The starting design is a helical minibinder of 88 residues, and its target is a DUF4625 domain-containing protein from Chitinophagaceae.

Target sequence: MKRNLPVLALFIVLFSGCKKDHGEAPDTTPPVIMLISPSNNQGFALGQSISIVASISDQSKIEEIHLEIINATTGAFLIHEHYVPDSSIYKLASSYTAASAATYKIKVEADDAKGNSSETEVSVKVN

Starting design: DAEQESQRAMIEFFERVARELRSDMPEGELYERMADAVLDYLEENGELELYRNPEAMQELFREVIAELRANGGKLDPAEMIRKLRARQ

Predicted structure:
């Protein structure tokens, strides 16, 4: 175990020098999330399917995407979905049908491989 | 010149939307096709006007669907661009 640390430390120093060959600053641009549907404050009938569609892009690589659906009236977490696109673009297309009349929050979060994050949230009313 | 390229890209985006979306499509399919158009736009043009106010774009997408259905599939790309820019 301890014998690997000296080799790893030397390796890190050499790689740090290689980054300067390009002379570019690190990418700090977070992912772009364009939530196409639903719209904030959109109304739905009980039992109606809610289409959740987003276009997500990043100048580097999207590492993780999280979709959360929360009953904002009760605070209950209903959905937590996780995607690992391993790409610079991703189309999120999911659906949800609410069993109860309530206000719901729909959150989409994206993290890139450079440690930048973006988040968008809308509220919808069912019934 | 950069302004001209941005204007052309925005016109092409909304002209694509007007051409590809049909008034008889299910709502979910309309949203997915819009998402595809947005991804192609972002890949080709990078950080452009579509990013500046995501809420404005979201509201505009709802208006596009409503207008598509009210006008029998006819959209005015120039009007959509003006509405988007007025919300930026």
């Amino acid at each position: 175990m301890k014998r690997n640390l000296p080799v790893l430390a030397l390796f890190i120093v050499l790689f740090s020098g290689c980054k300067k060959d390009h002379g570019e600053a690190p990418d700090t641009t977070p992912p772009v999330i364009m939530l196409i549907s639903p719209s904030n404050n959109q109304g739905f009938a009980l039992g109606q399917s809610i289409s959740i569609v987003a276009s997500i892009s990043d100048q580097s690589k999207i590492e993780e995407i999280h979709l959360e659906i929360i009953n904002a009236t009760t605070g209950a977490f209903l959905i937590h979905e996780h995607y690992v696109p391993d790409s610079s673009i991703y189309k999120l297309a999911s659906s949800y049908t609410a069993a109860s009349a309530a206000t719901y929050k729909i959150k989409v979060e994206a993290d890139d491989a450079k440690g930048n994050s973006s988040e968008t949230e809308v509220s919808v009313k069912v019934n | 010149d950069a302004e001209q390229e941005s204007q052309r890209a925005m016109i092409e985006f909304f002209e694509r939307v007007a051409r590809e979306l049909r008034s008889d499509m299910p709502e979910g399919e309309l949203y997915e096709r819009m998402a595809d158009a947005v991804l192609d736009y972002l890949e080709e043009n990078g950080e452009l006007e579509l990013y500046r106010n995501p809420e404005a774009m979201q509201e505009l997408f709802r208006e596009v669907i409503a207008e598509l259905r009210a006008n029998g599939g006819k959209l005015d790309p120039a009007e959509m661009i003006r509405k988007l820019r007025a919300r930026q």

The binder's second helix lies across the target's β-strands. Its Tyr31, Val38 and Leu39 supply nonpolar contacts, while its Glu32 and Asp36 form salt bridges with target Lys91. The third helix reaches target Val32, and the fourth follows the strand bearing target Met34 and Ile36 into the adjoining loop. All structures and effects on binding described here are computed, and none has been tested by experiment. Each mutant is made from, and compared with, the best design so far, called the working design.

## Mutant 1: position 54

The first mutant has glutamine in place of Pro54, a fourth-helix residue that grazes target Ile33. The mutation is predicted to diminish binding greatly, and no reliable pose emerges. So faint a contact hardly explains this, although proline may help shape the beginning of the helix.

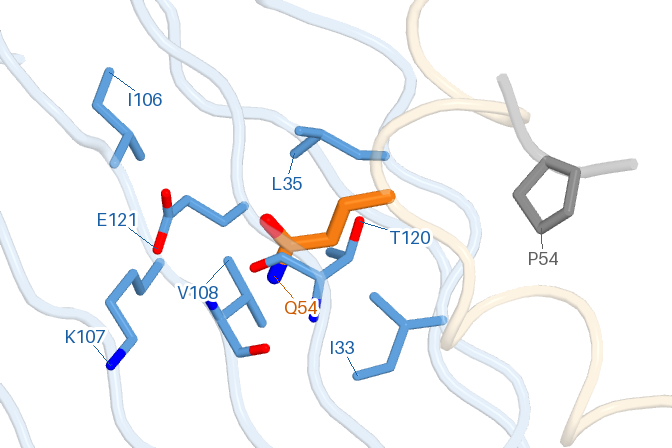
Glutamine in place of Pro54, overlaid on the earlier pose near target Ile33 and Leu35, with the old side chain gray, the new one orange and target residues blue. Each close-up shows one of several predicted models, with close polar atoms joined by dashes; only those that persist from model to model count as bonds in the text.

## Mutant 2: positions 57 and 58

Valine stands in place of Met57, and tryptophan in place of Gln58. The methionine rests on target Met34, and the glutamine hydrogen-bonds to the backbone of target Leu35, Pro38 and Asn40. This mutant is far inferior by the score and cannot be placed with confidence. Valine's shorter reach or tryptophan's bulk could be responsible.

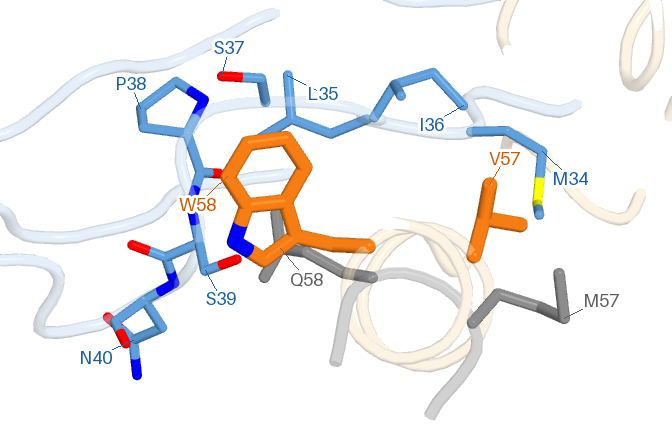
Valine in place of Met57 and tryptophan in place of Gln58, overlaid on the earlier pose beside target Met34 through Asn40.

## Mutant 3: position 62

Here the fourth helix has glutamine in place of Arg62, which only brushes target Ser39 and Gln42. The predicted effect is positive, and the mutant becomes the working design.

Gln62 lies against target Ser39 and hydrogen-bonds to the backbone of target Leu35. As the pose shifts, binder Tyr31 reaches target Ser51, while binder Gln58 settles on Leu35 and releases the backbone of target Pro38. A neutral amide, able to donate and accept hydrogen bonds, probably suits this exposed backbone better than a long, charged side chain.

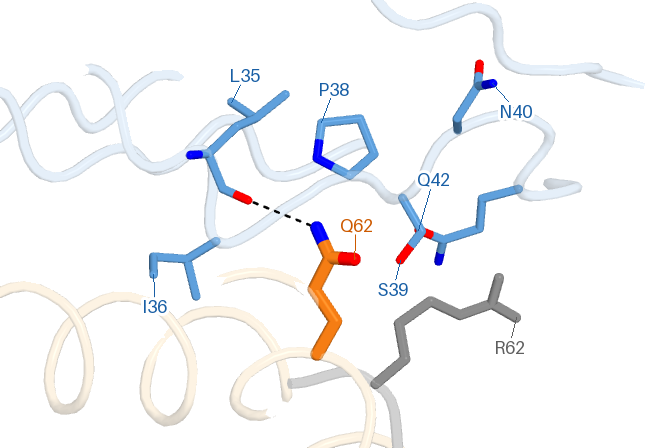
Glutamine in place of Arg62, near target Leu35, Ser39 and Gln42.

## Mutant 4: position 39

The next mutation puts histidine in place of Leu39, which nestles among target Ser55, Ile89 and Lys91. A much weaker binder is expected. Of these partners histidine keeps only Ile89, and in the shifted pose binder Glu32 loses its salt bridge. A flat, polar ring seems a poor substitute for leucine's branched hydrocarbon.

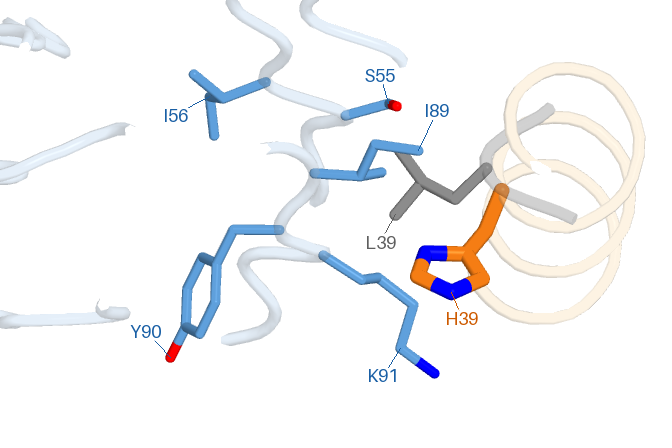
Histidine in place of Leu39, with target Ser55, Ile89 and Lys91.

## Mutant 5: position 32

With aspartate in place of Glu32, the binder has a shorter acid where glutamate touches target Val53 and Ala93 and pairs with target Lys91. The mutant is inferior by the score. The salt bridge survives, but the nonpolar contacts vanish and the pose moves, suggesting that glutamate's length matters as well as its charge.

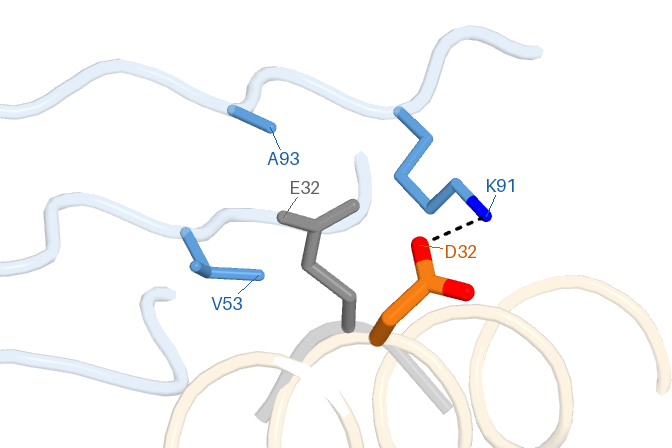
Aspartate in place of Glu32, with target Val53, Lys91 and Ala93.

## Mutant 6: position 42

This mutant carries valine in place of Leu42, which in the working design just skims target Ser57. Predicted binding is essentially unchanged, and leucine is retained. Valine makes the same faint contact, so size apparently matters little here. Elsewhere, binder Gln62 switches its backbone partner from target Leu35 to Ile36.

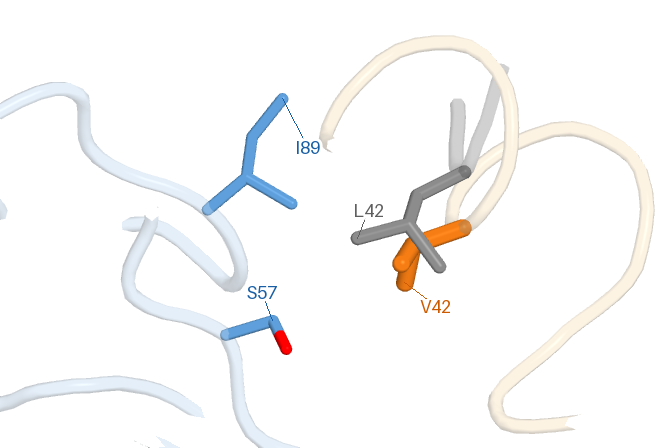
Valine in place of Leu42, near target Ser57 and Ile89.

## Mutant 7: position 27

Serine is introduced in place of Glu27, a second-helix residue in marginal contact with target Gln42 and Gln48. The predicted effect is negative. Serine makes no lasting contact, the pose shifts, and binder Gln62 loses its bond to target Leu35. The effect may be indirect, since glutamate itself touches so little.

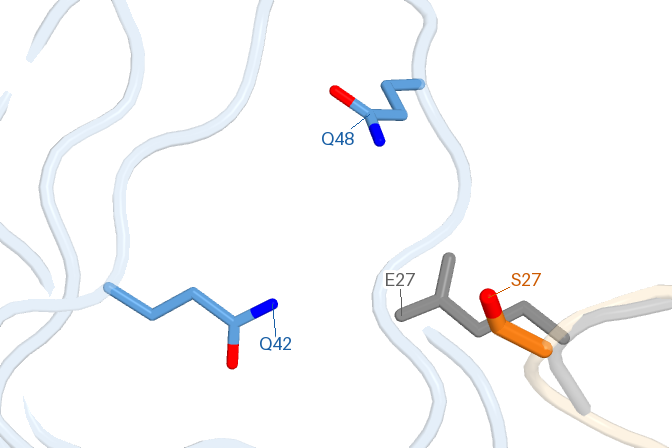
Serine in place of Glu27, near target Gln42 and Gln48.

## Mutant 8: positions 35 and 51

Leucine in place of Ala35 is combined with alanine in place of Tyr51. Ala35 sits against target Lys91 and makes a backbone hydrogen bond with target Ser55, while Tyr51 covers target Val32 and Met34 and hydrogen-bonds to target Ser57. Together the mutations are predicted to diminish binding sharply.

The binder adopts a different pose, with its Leu35 merely touching target Ser55 and its Ala51 meeting target Leu14, outside the original site. Crowding at position 35 and removal of the ring at 51 are both plausible causes.

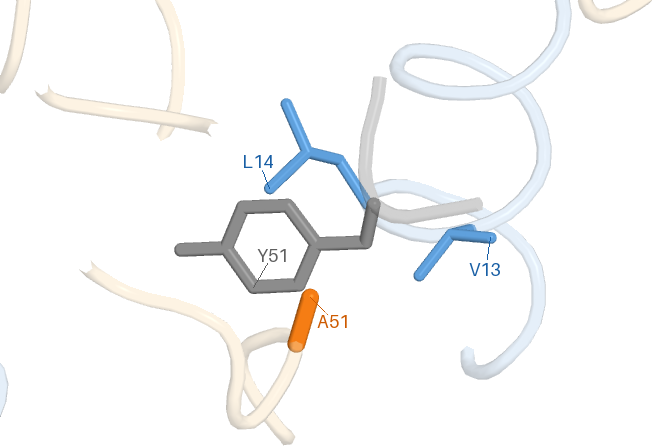
Alanine in place of Tyr51, with the old binder overlaid on the new pose near target Val13 and Leu14.

## Mutant 9: position 39

Now tyrosine is tried in place of Leu39, the residue lodged among target Ser55, Ile89 and Lys91. The score rates this mutant far inferior, and no dependable pose is found. As with histidine, the site appears to accommodate a rigid ring poorly.

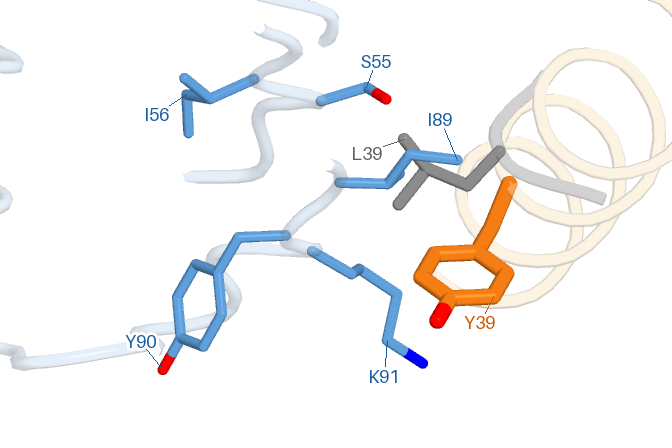
Tyrosine in place of Leu39, with target Ser55, Ile89 and Lys91.

## Mutant 10: position 36

Glutamate in place of Asp36 lengthens an acid that lies against target Lys91 and forms a salt bridge with it. The predicted effect is strongly negative. Both interactions persist, but the pose shifts and binder Gln62 lets go of target Leu35. Accommodating the longer side chain may displace the binder, though the local contacts do not explain so large a penalty.

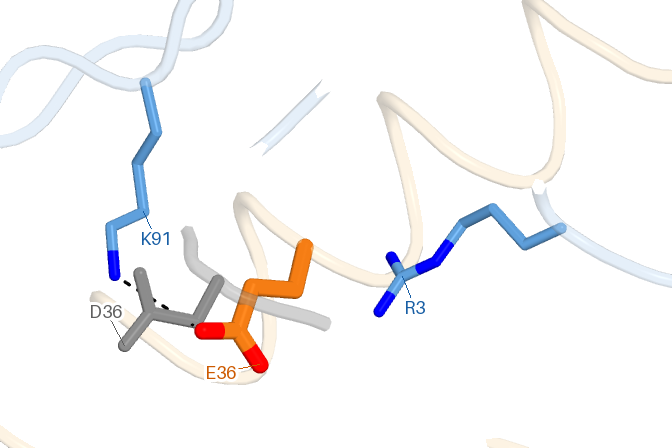
Glutamate in place of Asp36, with target Lys91 and Arg3.

## Mutant 11: position 62

The binder receives aspartate in place of Gln62, which touches target Ser39 and bonds to the backbone of target Leu35. It is expected to be a far weaker binder. In a shifted pose, aspartate hydrogen-bonds only to Ser39. Being shorter and unable to donate to a backbone carbonyl, it probably cannot do the amide's job.

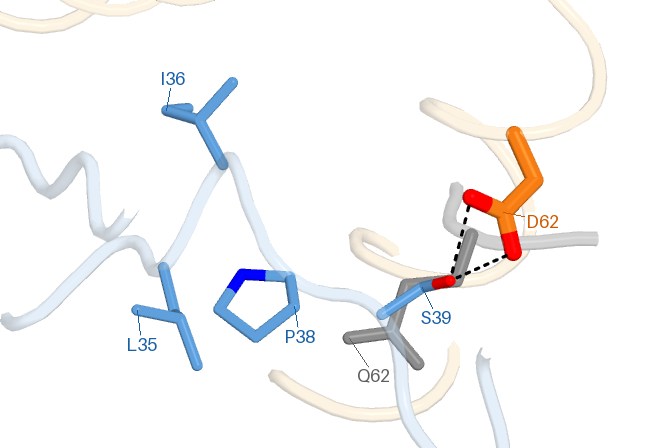
Aspartate in place of Gln62, near target Leu35 and Ser39.

## Mutant 12: position 1

At the binder's amino terminus, serine stands in place of Asp1, which has no persistent contact with the target. The mutation is predicted to boost binding and joins the working design. Serine makes no steady contact either, so the interface offers no explanation.

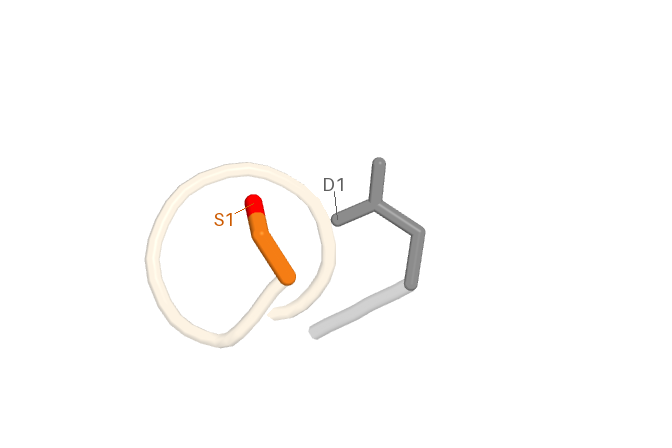
Serine in place of Asp1, with no target residue near enough to show.

## Mutant 13: position 54

Glutamine in place of Pro54 is tested again, now in a design where the proline rests on target Val32. By the score, the mutant is inferior. Glutamine lies against target Met34 instead, and hydrogen bonds from binder Glu47 to target Gln59 and from binder Gln62 to target Leu35 disappear. The penalty is milder than before, but both results suggest that proline helps position this helix.

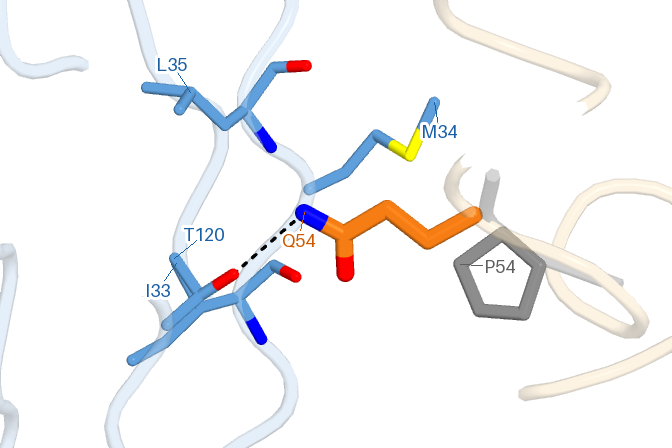
Glutamine in place of Pro54, with the old binder overlaid on the new pose near target Ile33 and Met34.

## Mutant 14: position 66

Farther along the fourth helix comes glutamate in place of Ala66, which makes no steady target contact. The predicted effect is large and negative. Glutamate also stays clear of the target, yet contacts elsewhere are lost, including that of binder Leu39 with target Tyr90. Nothing local accounts for the result.

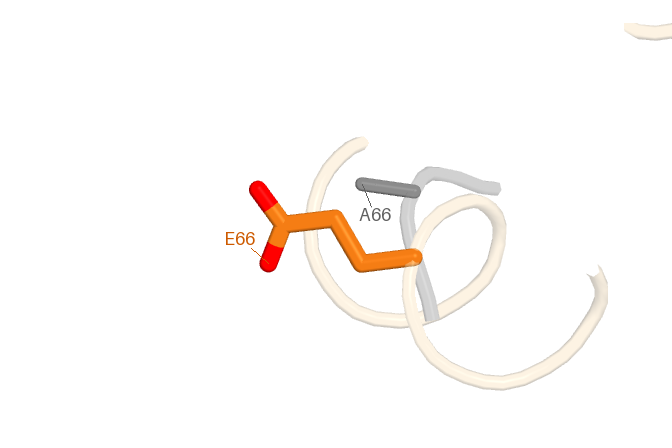
Glutamate in place of Ala66, with the old binder overlaid on the new pose and no target residue nearby.

## Mutant 15: positions 58 and 62

This mutant has lysine in place of Gln58 and histidine in place of Gln62. Both glutamines hydrogen-bond to the backbone of target Leu35, and Gln62 also touches target Ile36 and bonds to target Ser39. The pair is predicted to diminish binding substantially.

Lys58 preserves the Leu35 bond, while His62 bonds to Ser39 and the Ile36 backbone. Binder Tyr31 and Leu39, however, lose target Ser51 and Tyr90, respectively. Hydrogen bonding alone seems insufficient, and neither mutation can be singled out.

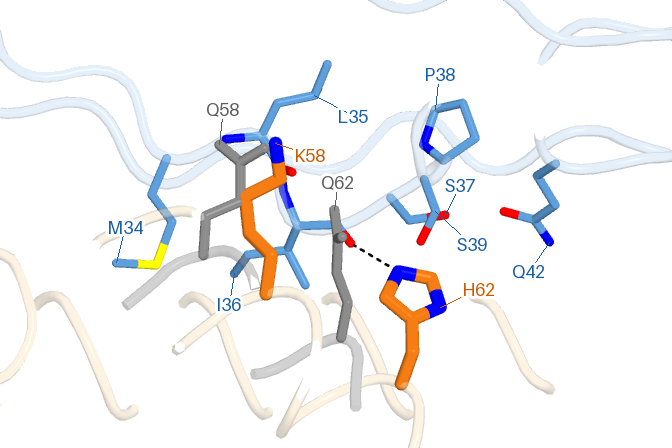
Lysine in place of Gln58 and histidine in place of Gln62, near target Leu35, Ile36 and Ser39.

## Mutant 16: position 62

Arginine in place of Gln62 restores the starting residue where glutamine engages target Leu35, Ile36 and Ser39. A much weaker binder is expected. Arginine scarcely reaches Ser39 and makes neither of the glutamine's bonds, supporting the inference that the amide fits this site particularly well.

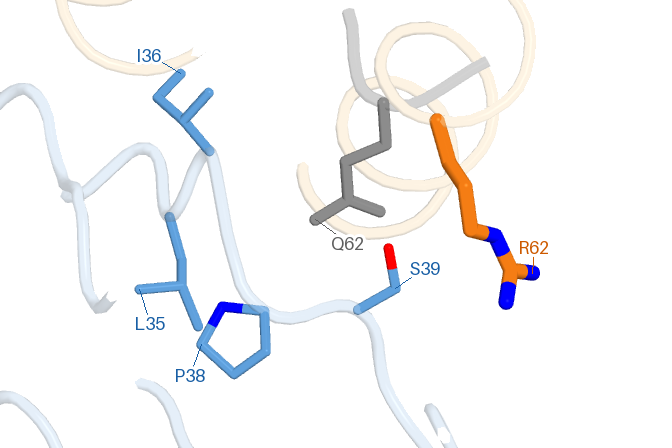
Arginine in place of Gln62, near target Leu35, Ile36 and Ser39.

## Mutant 17: position 36

Isoleucine in place of Asp36 puts a hydrocarbon where the acid pairs with target Lys91. The mutant is far inferior by the score, and its pose is uncertain. Isoleucine cannot form a salt bridge, and since glutamate also fares badly, the position probably needs both negative charge and a short reach.

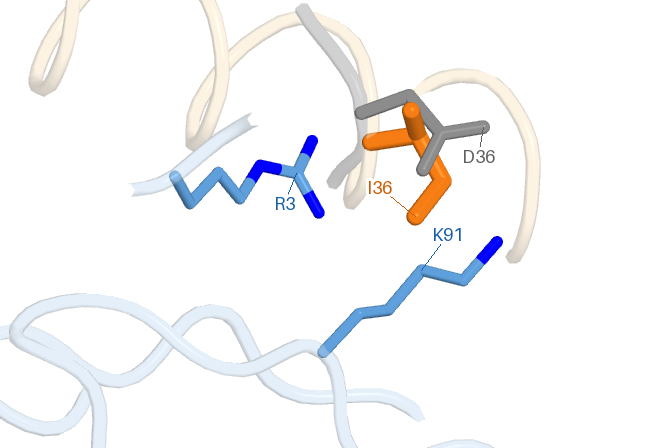
Isoleucine in place of Asp36, overlaid on the earlier pose with target Lys91 and Arg3.

## Mutant 18: positions 47 and 51

The third helix takes aspartate in place of Glu47 and arginine in place of Tyr51. The glutamate hydrogen-bonds to target Gln59, and the tyrosine now leans on target Met34. The mutant is expected to be a stronger binder, and both mutations enter the working design.

Asp47 keeps the Gln59 bond and adds contact with target Val32. Arg51 extends along target Val32 and Thr29 and hydrogen-bonds to the backbone of target Pro30, while binder Phe61 gains contact with target Met34. Arginine's hydrocarbon stem and polar tip plausibly suit this junction of strand and loop, but the credit belongs to the pair.

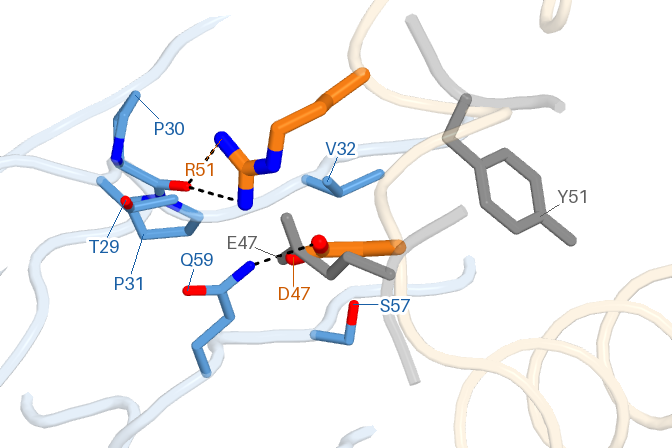
Aspartate in place of Glu47 and arginine in place of Tyr51, with the old binder overlaid on the new pose near target Thr29, Pro30, Val32 and Gln59.

## Mutant 19: position 38

Tyrosine is set in place of Val38, which fits against target Met34 and Ser55. The predicted effect is negative, so valine stays. Tyrosine keeps only Met34, and despite some new contacts elsewhere, binder Tyr31 loses target Ser51 and binder Asp47 loses target Val32. The ring is probably too bulky for a close fit.

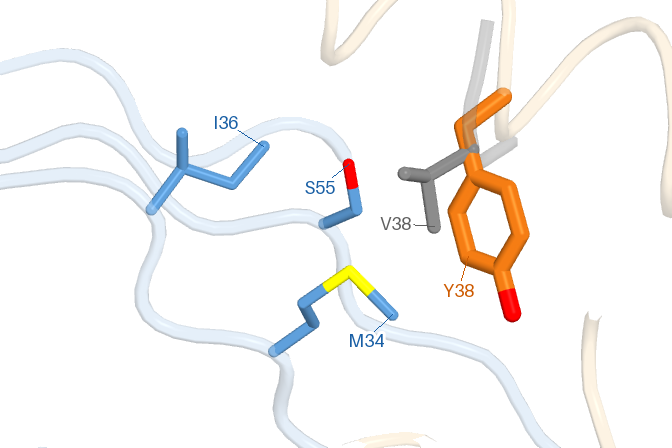
Tyrosine in place of Val38, with target Met34, Ile36 and Ser55.

## What the target favors

The best design is mutant 18, which carries Ser1, Asp47, Arg51 and Gln62. It is far superior to the starting design by the score, and its interface is modeled with confidence.

Final design: SAEQESQRAMIEFFERVARELRSDMPEGELYERMADAVLDYLEENGDLELRRNPEAMQELFQEVIAELRANGGKLDPAEMIRKLRARQ

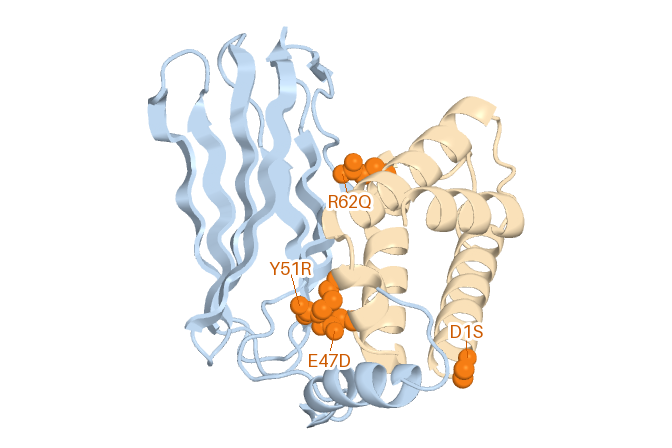
The final complex, with the target pale blue, the binder pale orange and side chains that differ from the start as orange spheres.

The predictions favor a largely nonpolar center with polar contacts around it. Binder Tyr31, Met34, Val38, Leu50, Met57 and Phe61 cover target Met34, Ile36 and Val53, although most of these positions are not varied individually. Compact aliphatic side chains are preferred at binder positions 38 and 39, and alanine is the safer choice at 35. Target Lys91 calls for acids of particular lengths, glutamate at binder position 32 and aspartate at 36.

Along the backbone near target Leu35, the models favor glutamine at binder position 62 and give no reason to replace Gln58. Binder Asp47 and Arg51 together suit the region around target Pro30, Val32 and Gln59. The binder's Pro54, Glu27, Ala66 and Ser1 are preferred for reasons the contacts leave unclear, while position 42 accepts leucine or valine. The changes to avoid are rings at 38 or 39, altered acid lengths at 32 or 36, loss of the charge at 36, and charged replacements for the amide at 62.